How does a small protein hold on to a surface where positive charge and greasy side chains lie side by side? That was the problem posed by this site on a bacterial pyrrolidone-carboxylate peptidase. Lysines and arginines offered salt bridges, aromatic and aliphatic groups offered nonpolar contact, and an exposed strand offered backbone hydrogen bonds.

The target sequence was: MKRNIWLMPYSNFSGGNYNPSKGLAIQIREALRQKSSAEKQYICRIKRVGVNIYDADEAVDEVEFLDNSGQFQIDVVIAVGLEESLEALFKFEHTGSAARNDIGEQYDLYGRSVGEELKEYGKKIQGRVAGWYSNERVCNLVKACEKKAGQNSDSPGAGSYLCGYMTEKLAASQTLTNKGFFIHTKSYSPTEADPDRNKAGLLIADFIESFCDLN

The starting design, a 69-residue minibinder, was: MDYTLILESENELYRLELRELYDGDGDKFYIVVVFDRADNSVVIPIDGSDEEENAIDLYNSVRLIFGGV

A model of the two together, with the target as the first chain:
Amino acid sequence: MKRNIWLMPYSNFSGGNYNPSKGLAIQIREALRQKSSAEKQYICRIKRVGVNIYDADEAVDEVEFLDNSGQFQIDVVIAVGLEESLEALFKFEHTGSAARNDIGEQYDLYGRSVGEELKEYGKKIQGRVAGWYSNERVCNLVKACEKKAGQNSDSPGAGSYLCGYMTEKLAASQTLTNKGFFIHTKSYSPTEADPDRNKAGLLIADFIESFCDLN
Amino acid sequence: MDYTLILESENELYRLELRELYDGDGDKFYIVVVFDRADNSVVIPIDGSDEEENAIDLYNSVRLIFGGV
Repeated sequence: MKRNIWLMPYSNFSGGNYNPSKGLAIQIREALRQKSSAEKQYICRIKRVGVNIYDADEAVDEVEFLDNSGQFQIDVVIAVGLEESLEALFKFEHTGSAARNDIGEQYDLYGRSVGEELKEYGKKIQGRVAGWYSNERVCNLVKACEKKAGQNSDSPGAGSYLCGYMTEKLAASQTLTNKGFFIHTKSYSPTEADPDRNKAGLLIADFIESFCDLN
Repeated sequence: MDYTLILESENELYRLELRELYDGDGDKFYIVVVFDRADNSVVIPIDGSDEEENAIDLYNSVRLIFGGV
């Protein structure tokens, strides 16, 4: 049995040598590789998403295309974004932002402006709740995972701009709303052996395994 | 953008390519690109993986989607 896992870490601005979201995605992939066997194989693909609404749209549209084809089932999609002030290792987001025209101007990896919605900065309109949030068994897996990550309170929402946008897009997707997740991660050390990143990777991989086993 | 062509296939309607590229950080990745042979337009590009084996597997899956290209 093959399980297709898609990780979508947001990039960071140029000038940084280390991308915490991509680093976590790589750690998750390594943990899933260790869980793989002849009977259950995790194929984990990482696709970087530039910090702009167009790259986010393209990433989700590509995954939806594959999942709708009948030839390539997507088992889990996880988008990852950095939350520098986060004290926990990571947290899950369940509620997006409905206000696309309220998304302020963002810059991609190349410093390009992606919008003109800066005038609405700081005004967040609570958007769609992910379909998985209505599933008690999935919510229990998320809460157990978050407890181990040190996240003890329910997130009030994915924040503004691109994290809220991606969460909304996954939640609004008819094919992904029940298996598409957004995770905010803390900033980890750029070293290869950061124990917090290693733990986060193992915890999220355990979540992915448990979620895939529900199906 | 410069790329390396890894695989190419076609039928009477579509042409598929698997391309190797490097992003702005210098990290390698692969895309599967589907072309409409009638006008050589891009039907869809799919960023599929930084790992060649997984990108080839995706390419073969996309070949099936487009009629066994």

Every structure here was computed, and every gain or loss in binding was a prediction, never a measurement.

At the start, the binder's Asp23, Asp25, Asp27, Asp50 and Glu51 formed salt bridges with the target's Lys22, Arg29, Arg33 and Arg48. Its fourth strand laid Ile44 and Ile46 against target Phe65, while its helix set Leu58 against target Leu66 and Phe72. Each variant was made from, and compared with, the best design so far, the working design. Edits always refer to the binder.

With the first variant, Pro45→Ser + Asp47→Glu + Asn54→Glu, the modelled interface deteriorated. On the fourth strand, Glu47 still touched target Lys47, but the backbone hydrogen bond to target Glu62 was gone. Glu54 kept the asparagine's contacts, while the binder's Glu51 lost target Arg29. New salt bridges elsewhere apparently did not compensate, and the starting design stayed.

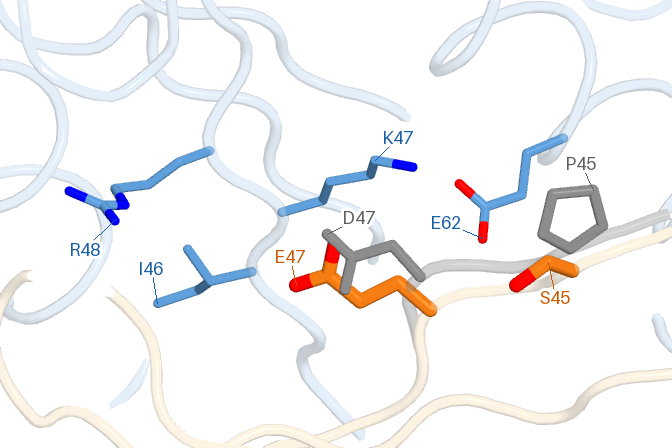
Asp47→Glu and Pro45→Ser near target Lys47 and Glu62, with old side chains gray, new ones orange and target residues blue. Each close-up shows one of several predicted models, with close polar atoms joined by dashes; the text follows the consensus of the predictions, so the two can differ.

Ile44→Phe + Pro45→Ala + Ile46→Val, all on the fourth strand, was predicted to bind better. Ile44 had reached only target Phe65, whereas the phenylalanine also covered Glu62 and Leu66. Val46 left target Phe65 and Leu66 for Trp6. A broad ring beside a smaller neighbour plausibly fitted this patch better, though no edit was tested alone. The binder's Asp47 lost its backbone bond and sat near the like charge of target Glu62. This became the working design.

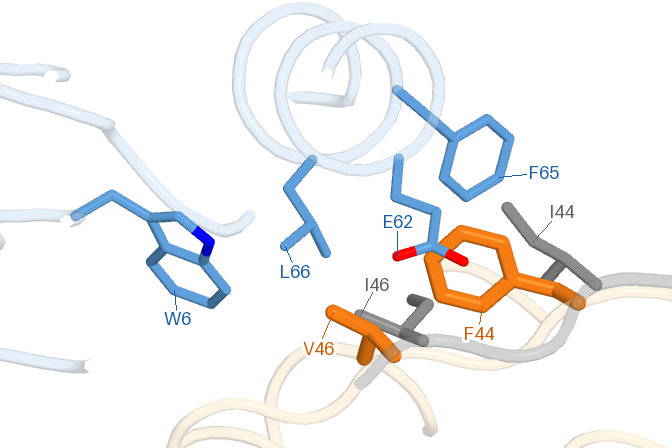
Ile46→Val and Ile44→Phe with target Trp6, Glu62, Phe65 and Leu66.

Next came Ala45→Arg + Asp50→Glu + Asp57→Met + Ser61→Gly, and the modelled interaction got weaker. Glu50 kept the loop's salt bridge to target Arg29, and Met57 found target Ile43. In the helix, however, Gly61 gave up most of the serine's contact with target Phe72, and Leu58 slipped off target Leu66. Glycine also tends to destabilize helices, which may have contributed.

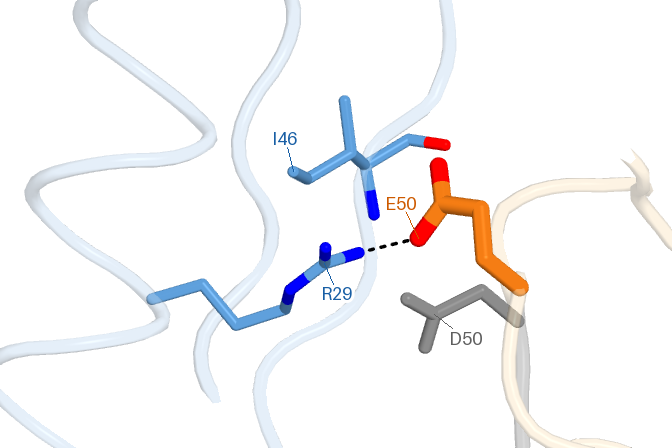
Asp50→Glu beside target Arg29 and Ile46.

Phe29→Asp + Gly48→Asp + Ser49→Lys was predicted to bind far worse. Gly48 had made a backbone hydrogen bond with target Ile46, and Ser49 had bonded to target Arg45. Now Asp48 paired with that arginine, and the backbone bond passed to Lys49, whose charge lay near target Arg48. The binder's Asp50 also lost target Arg29. The new salt bridge seemed poor payment for this rearrangement.

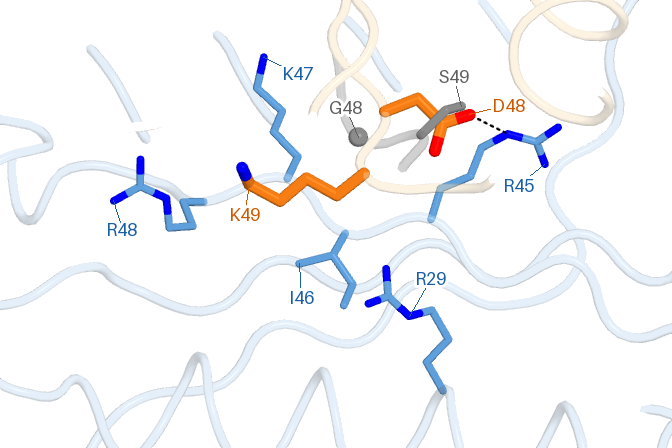
Ser49→Lys and Gly48→Asp among target Arg29, Arg45, Ile46 and Arg48.

For Val34→Leu + Asp47→Glu + Asn54→Glu + Asp57→Glu, predicted binding fell sharply. The binder could no longer be placed reliably, so there were no new contacts to read. Asp47 had been bridging to target Lys47, and Asn54 had lain against target Ile43. Acids might seem natural for a basic site, but these longer ones may have fitted it poorly.

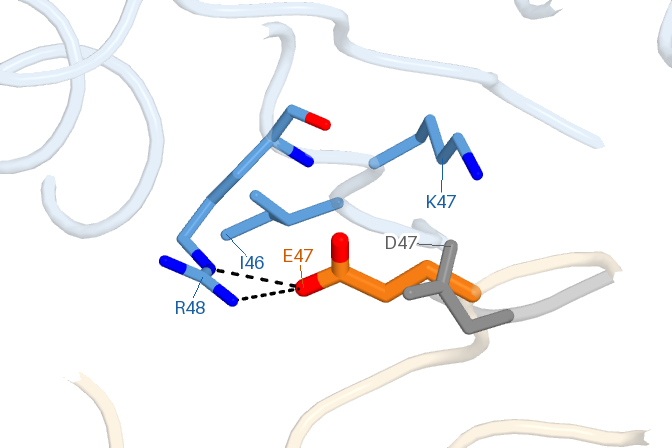
Asp47→Glu beside target Ile46, Lys47 and Arg48.

The modelled interaction also became much weaker with Asp23→Glu + Phe44→Leu + Leu58→Val, again without a trustworthy pose. Phe44 and Leu58 had both touched target Leu66, one from the strand and one from the helix. Shrinking both could have left the nonpolar patch underfilled, although the altered acid had also been a partner of target Lys22.

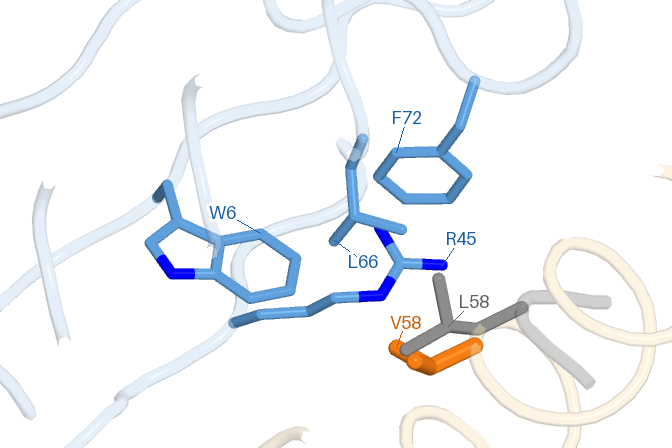
Leu58→Val near target Trp6, Leu66 and Phe72.

Leu16→Met + Phe44→Ile + Glu52→Leu + Asn54→Glu made the modelled interface deteriorate badly. Back as isoleucine, position 44 reached only target Phe65. Glu54 traded target Ile43 and the backbone bond with Arg45 for a salt bridge to Arg33, and the binder's Gly48 and Ser49 lost their hydrogen bonds. Positions 16 and 52 made no lasting contact, so the visible damage lay along the fourth strand and nearby helix.

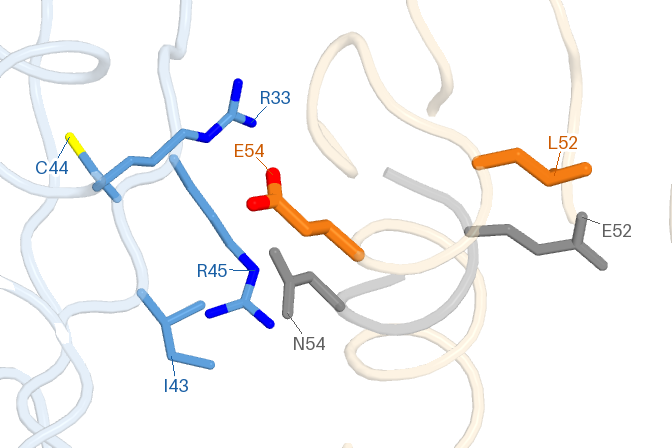
Asn54→Glu and Glu52→Leu with target Arg33, Ile43 and Arg45.

Ala45→Gly + Glu51→Gln + Leu58→Tyr was predicted to bind much worse, and its placement was uncertain. Glutamine removed the charge that had paired with target Arg33. Tyrosine put a bulky, polar-tipped ring where leucine had fitted against target Leu66 and Phe72, and glycine may have loosened the strand. Any of these could have mattered.

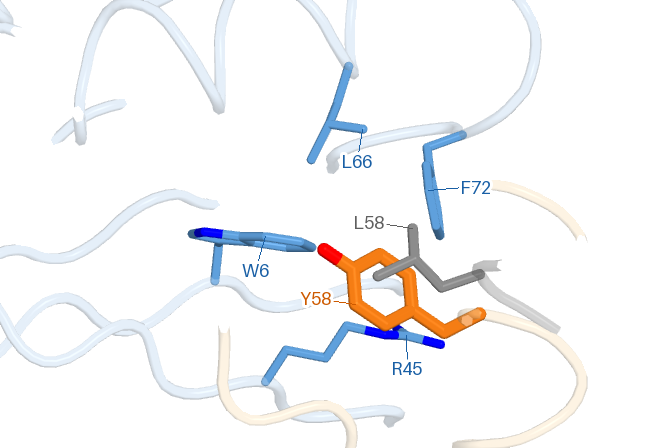
Leu58→Tyr near target Trp6, Arg45, Leu66 and Phe72.

Asp47→Phe + Asp50→Leu + Leu64→Ile likewise weakened the modelled interaction severely. No dependable pose emerged. The aspartates had formed salt bridges with target Lys47 and Arg29, and their nonpolar replacements could offer those charges neither an acid nor a side-chain hydrogen bond.

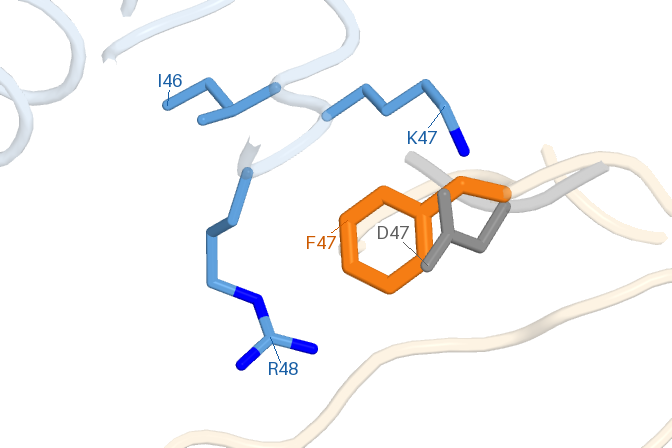
Asp47→Phe, laid onto the working design's pose, beside target Ile46, Lys47 and Arg48.

With Ala45→Leu + Ser49→Ala + Leu64→Trp, the modelled interface deteriorated steeply. Alanine lacked the hydroxyl that had bonded to target Arg45. The larger side chains found no new partners: Leu45 only grazed target Glu62, and Trp64 met target Gln71 as leucine had. These modest differences did not fully explain so large a loss.

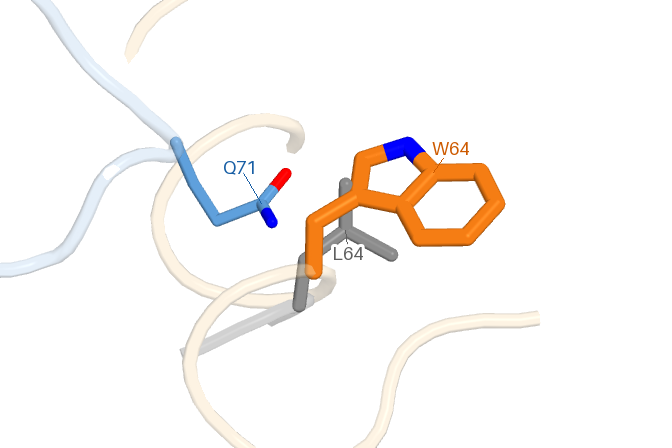
Leu64→Trp against target Gln71.

Asp27→Asn + Ala45→Ser + Asp50→Glu was predicted to bind far worse. Glu50 preserved the bridge to target Arg29, but neutral Asn27, on the third strand, let go of target Lys22. So did the binder's Asp23 and Asp25. The loss of this whole acidic cluster's hold was a plausible cause.

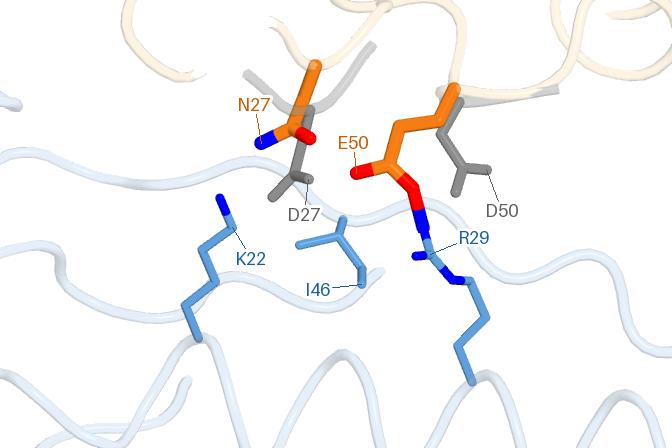
Asp50→Glu and Asp27→Asn with target Lys22, Arg29 and Ile46.

After Phe44→Trp + Ala45→Ser + Asp57→Phe, the modelled interaction was much weaker. Tryptophan retained target Phe65 and Leu66 but lost Glu62, while Phe57 gained target Ile43 and Phe72. Meanwhile the hydrogen bonds from the binder's Gly48 and Ser49 disappeared, suggesting that the added bulk had displaced the strand.

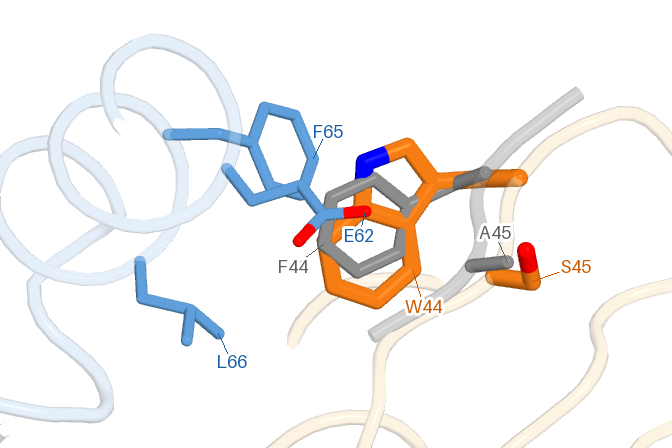
Phe44→Trp and Ala45→Ser facing target Glu62, Phe65 and Leu66.

Phe44→Thr + Val46→Ile + Leu64→Phe + Phe66→Met brought a large deterioration in the modelled interface. Threonine touched only target Phe65, and Met66 scarcely reached that ring, which the binder's Phe66 had rested against. Ile46 spread onto target Glu62, Phe65 and Leu66, but apparently could not replace the aromatic contacts.

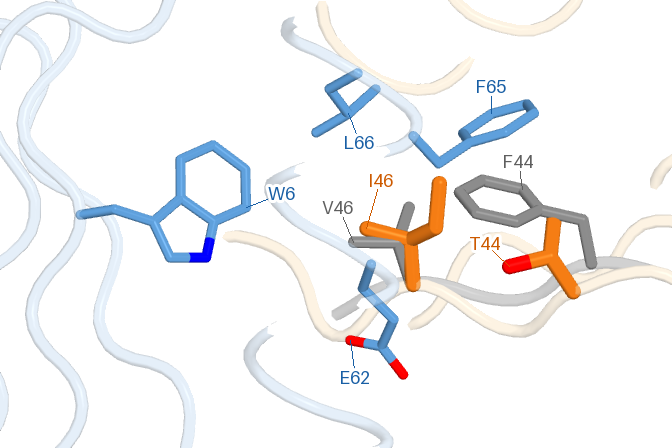
Val46→Ile and Phe44→Thr with target Trp6, Glu62, Phe65 and Leu66.

Predicted binding was far worse for Asp27→Trp + Leu58→Ile + Ile65→Gly, which had no reliable pose. Glycine deleted a helix side chain that had spanned target Phe65, Ser69 and Gln71, and tryptophan removed an acid from target Lys22. Even isoleucine, branching closer to the backbone than leucine, may have fitted differently.

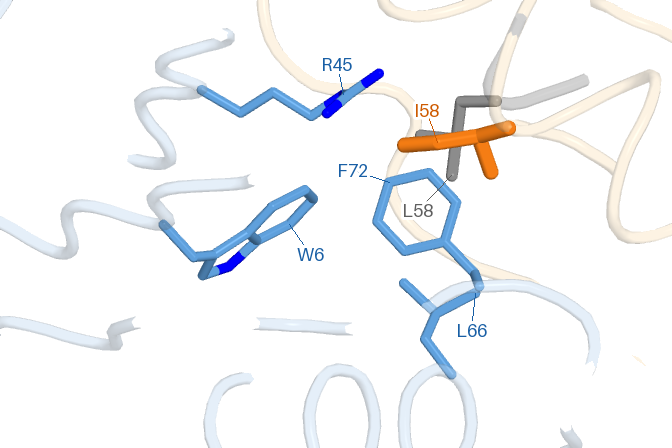
Leu58→Ile near target Trp6, Leu66 and Phe72.

Asp27→Phe + Gly48→Tyr + Glu51→Arg + Leu64→Ile left the modelled interaction essentially unchanged. Phe27 exchanged a salt bridge for contact with target Lys22, Ile26, Ile46 and Arg48. Tyr48 lay against target Trp6 and Arg45, and Ser49 took over the backbone bond to target Ile46. These gains perhaps offset placing Arg51 near target Arg33 and losing the bridge from Asp50 to target Arg29. The working design stayed.

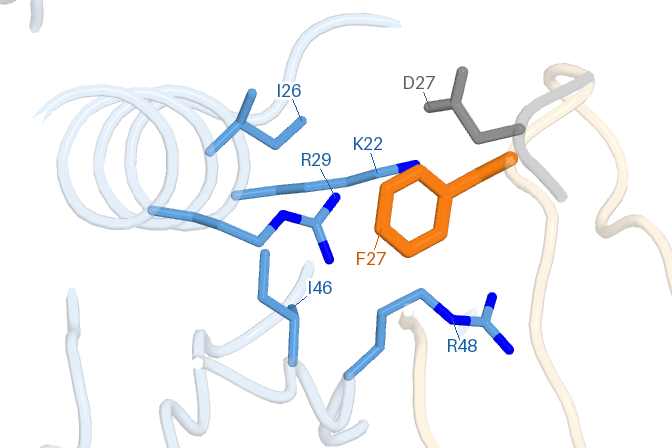
Asp27→Phe among target Lys22, Ile26, Ile46 and Arg48.

Asp27→Tyr + Ala45→Leu + Gly48→Ala + Asn54→Val was predicted to bind much worse. Unlike the phenylalanine, Tyr27 only brushed target Lys22, which also lost the binder's Asp23 and Asp25. Ala48 dropped the backbone bond to target Ile46, and Asp47 lost its bridge to target Lys47. Val54 kept the asparagine's contacts, so the trouble probably lay elsewhere.

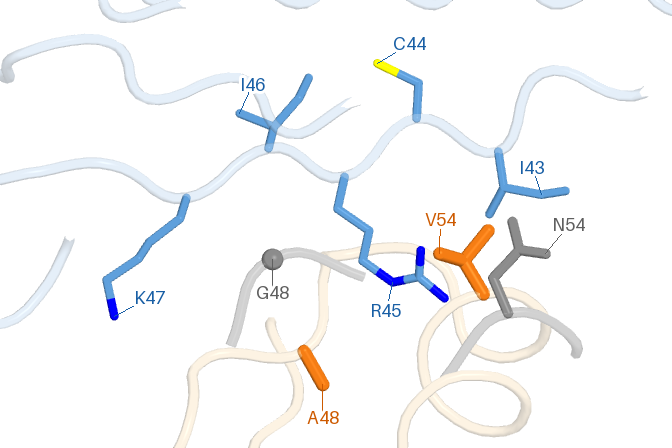
Asn54→Val and Gly48→Ala along target Ile43, Arg45, Ile46 and Lys47.

With Asp27→Leu + Asp47→Ser + Leu64→Met + Phe66→His, predicted binding held about level. Leu27 and Ser47 gave up salt bridges to target Lys22 and Lys47, but serine also removed a negative charge from beside target Glu62, a possible compensation. Met64 and His66 maintained contact with target Gln71 and Phe65. These edits were not kept.

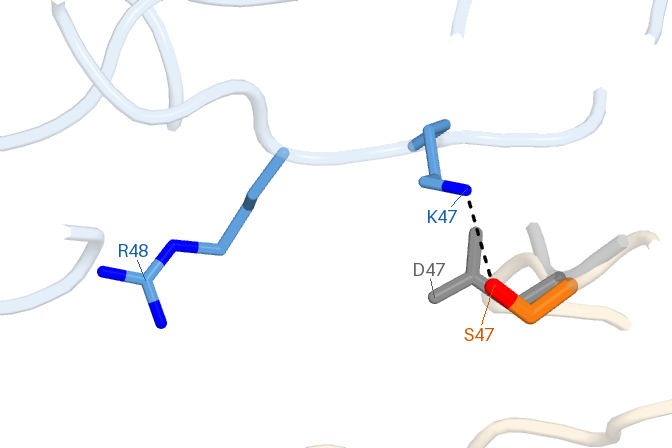
Asp47→Ser beside target Lys47 and Arg48.

Leu21→Gln + Phe29→Lys + Asp47→Ser + Asn54→Asp improved the modelled interface. Phe29 had made no lasting contact, but Lys29 hydrogen-bonded to the backbone of target Ile46, despite lying near target Arg29. Ser47 now hydrogen-bonded to target Lys47 without bringing a like charge to Glu62. Asp54 kept the asparagine's contacts, and Gln21 made none. Elsewhere, Leu58 gained target Trp6 and Asp23 lost target Lys22. No single edit could claim the credit, and all were carried forward.

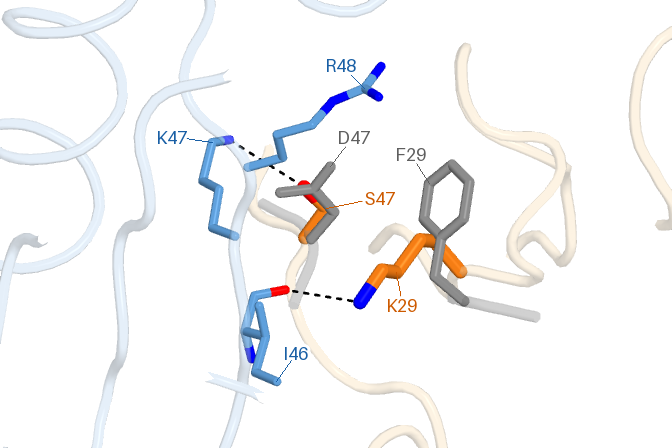
Asp47→Ser and Phe29→Lys with target Ile46, Lys47 and Arg48.

That variant was the best overall, with a confidently modelled interface, and was predicted to bind far better than the start. It carried Leu21→Gln + Phe29→Lys + Ile44→Phe + Pro45→Ala + Ile46→Val + Asp47→Ser + Asn54→Asp.

Its sequence was: MDYTLILESENELYRLELREQYDGDGDKKYIVVVFDRADNSVVFAVSGSDEEEDAIDLYNSVRLIFGGV

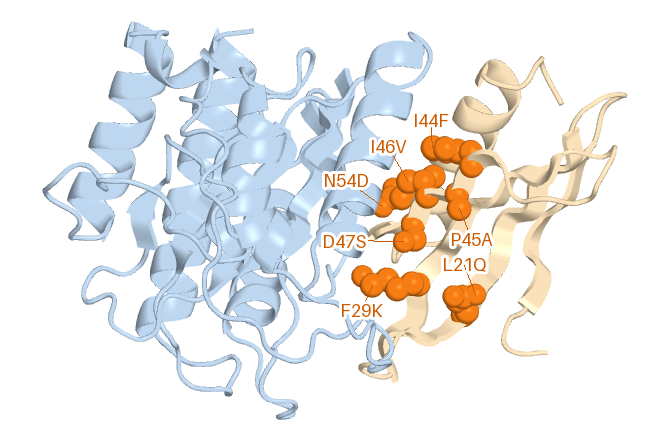
The final complex, with the target pale blue, the binder pale orange and side chains that differ from the start as orange spheres.

So what did this target want? With the caution that edits always came in groups, the predictions favored a closely fitted nonpolar core: binder Phe44, Val46, Leu58 and Ile65 over target Trp6, Phe65, Leu66 and Phe72. Every variant that replaced Phe44 or Leu58, whether with something larger, smaller or similar, was predicted to bind far worse.

Beside that core, they favored small residues at binder positions 47 to 49, here serine, glycine and serine, hydrogen-bonding along target Arg45 to Lys47, with Lys29 reaching the same strand. Position 54 did best as a short polar or acidic residue. Around the edge, binder Asp25, Asp27, Asp50 and Glu51 answered target Lys22, Arg48, Arg29 and Arg33, although some of those bridges could be traded away without net predicted loss. The changes to avoid, on this evidence, were glutamate at binder positions 47 and 54, glycine in the contacting helix, and any set of edits that stripped the whole acidic cluster from target Lys22.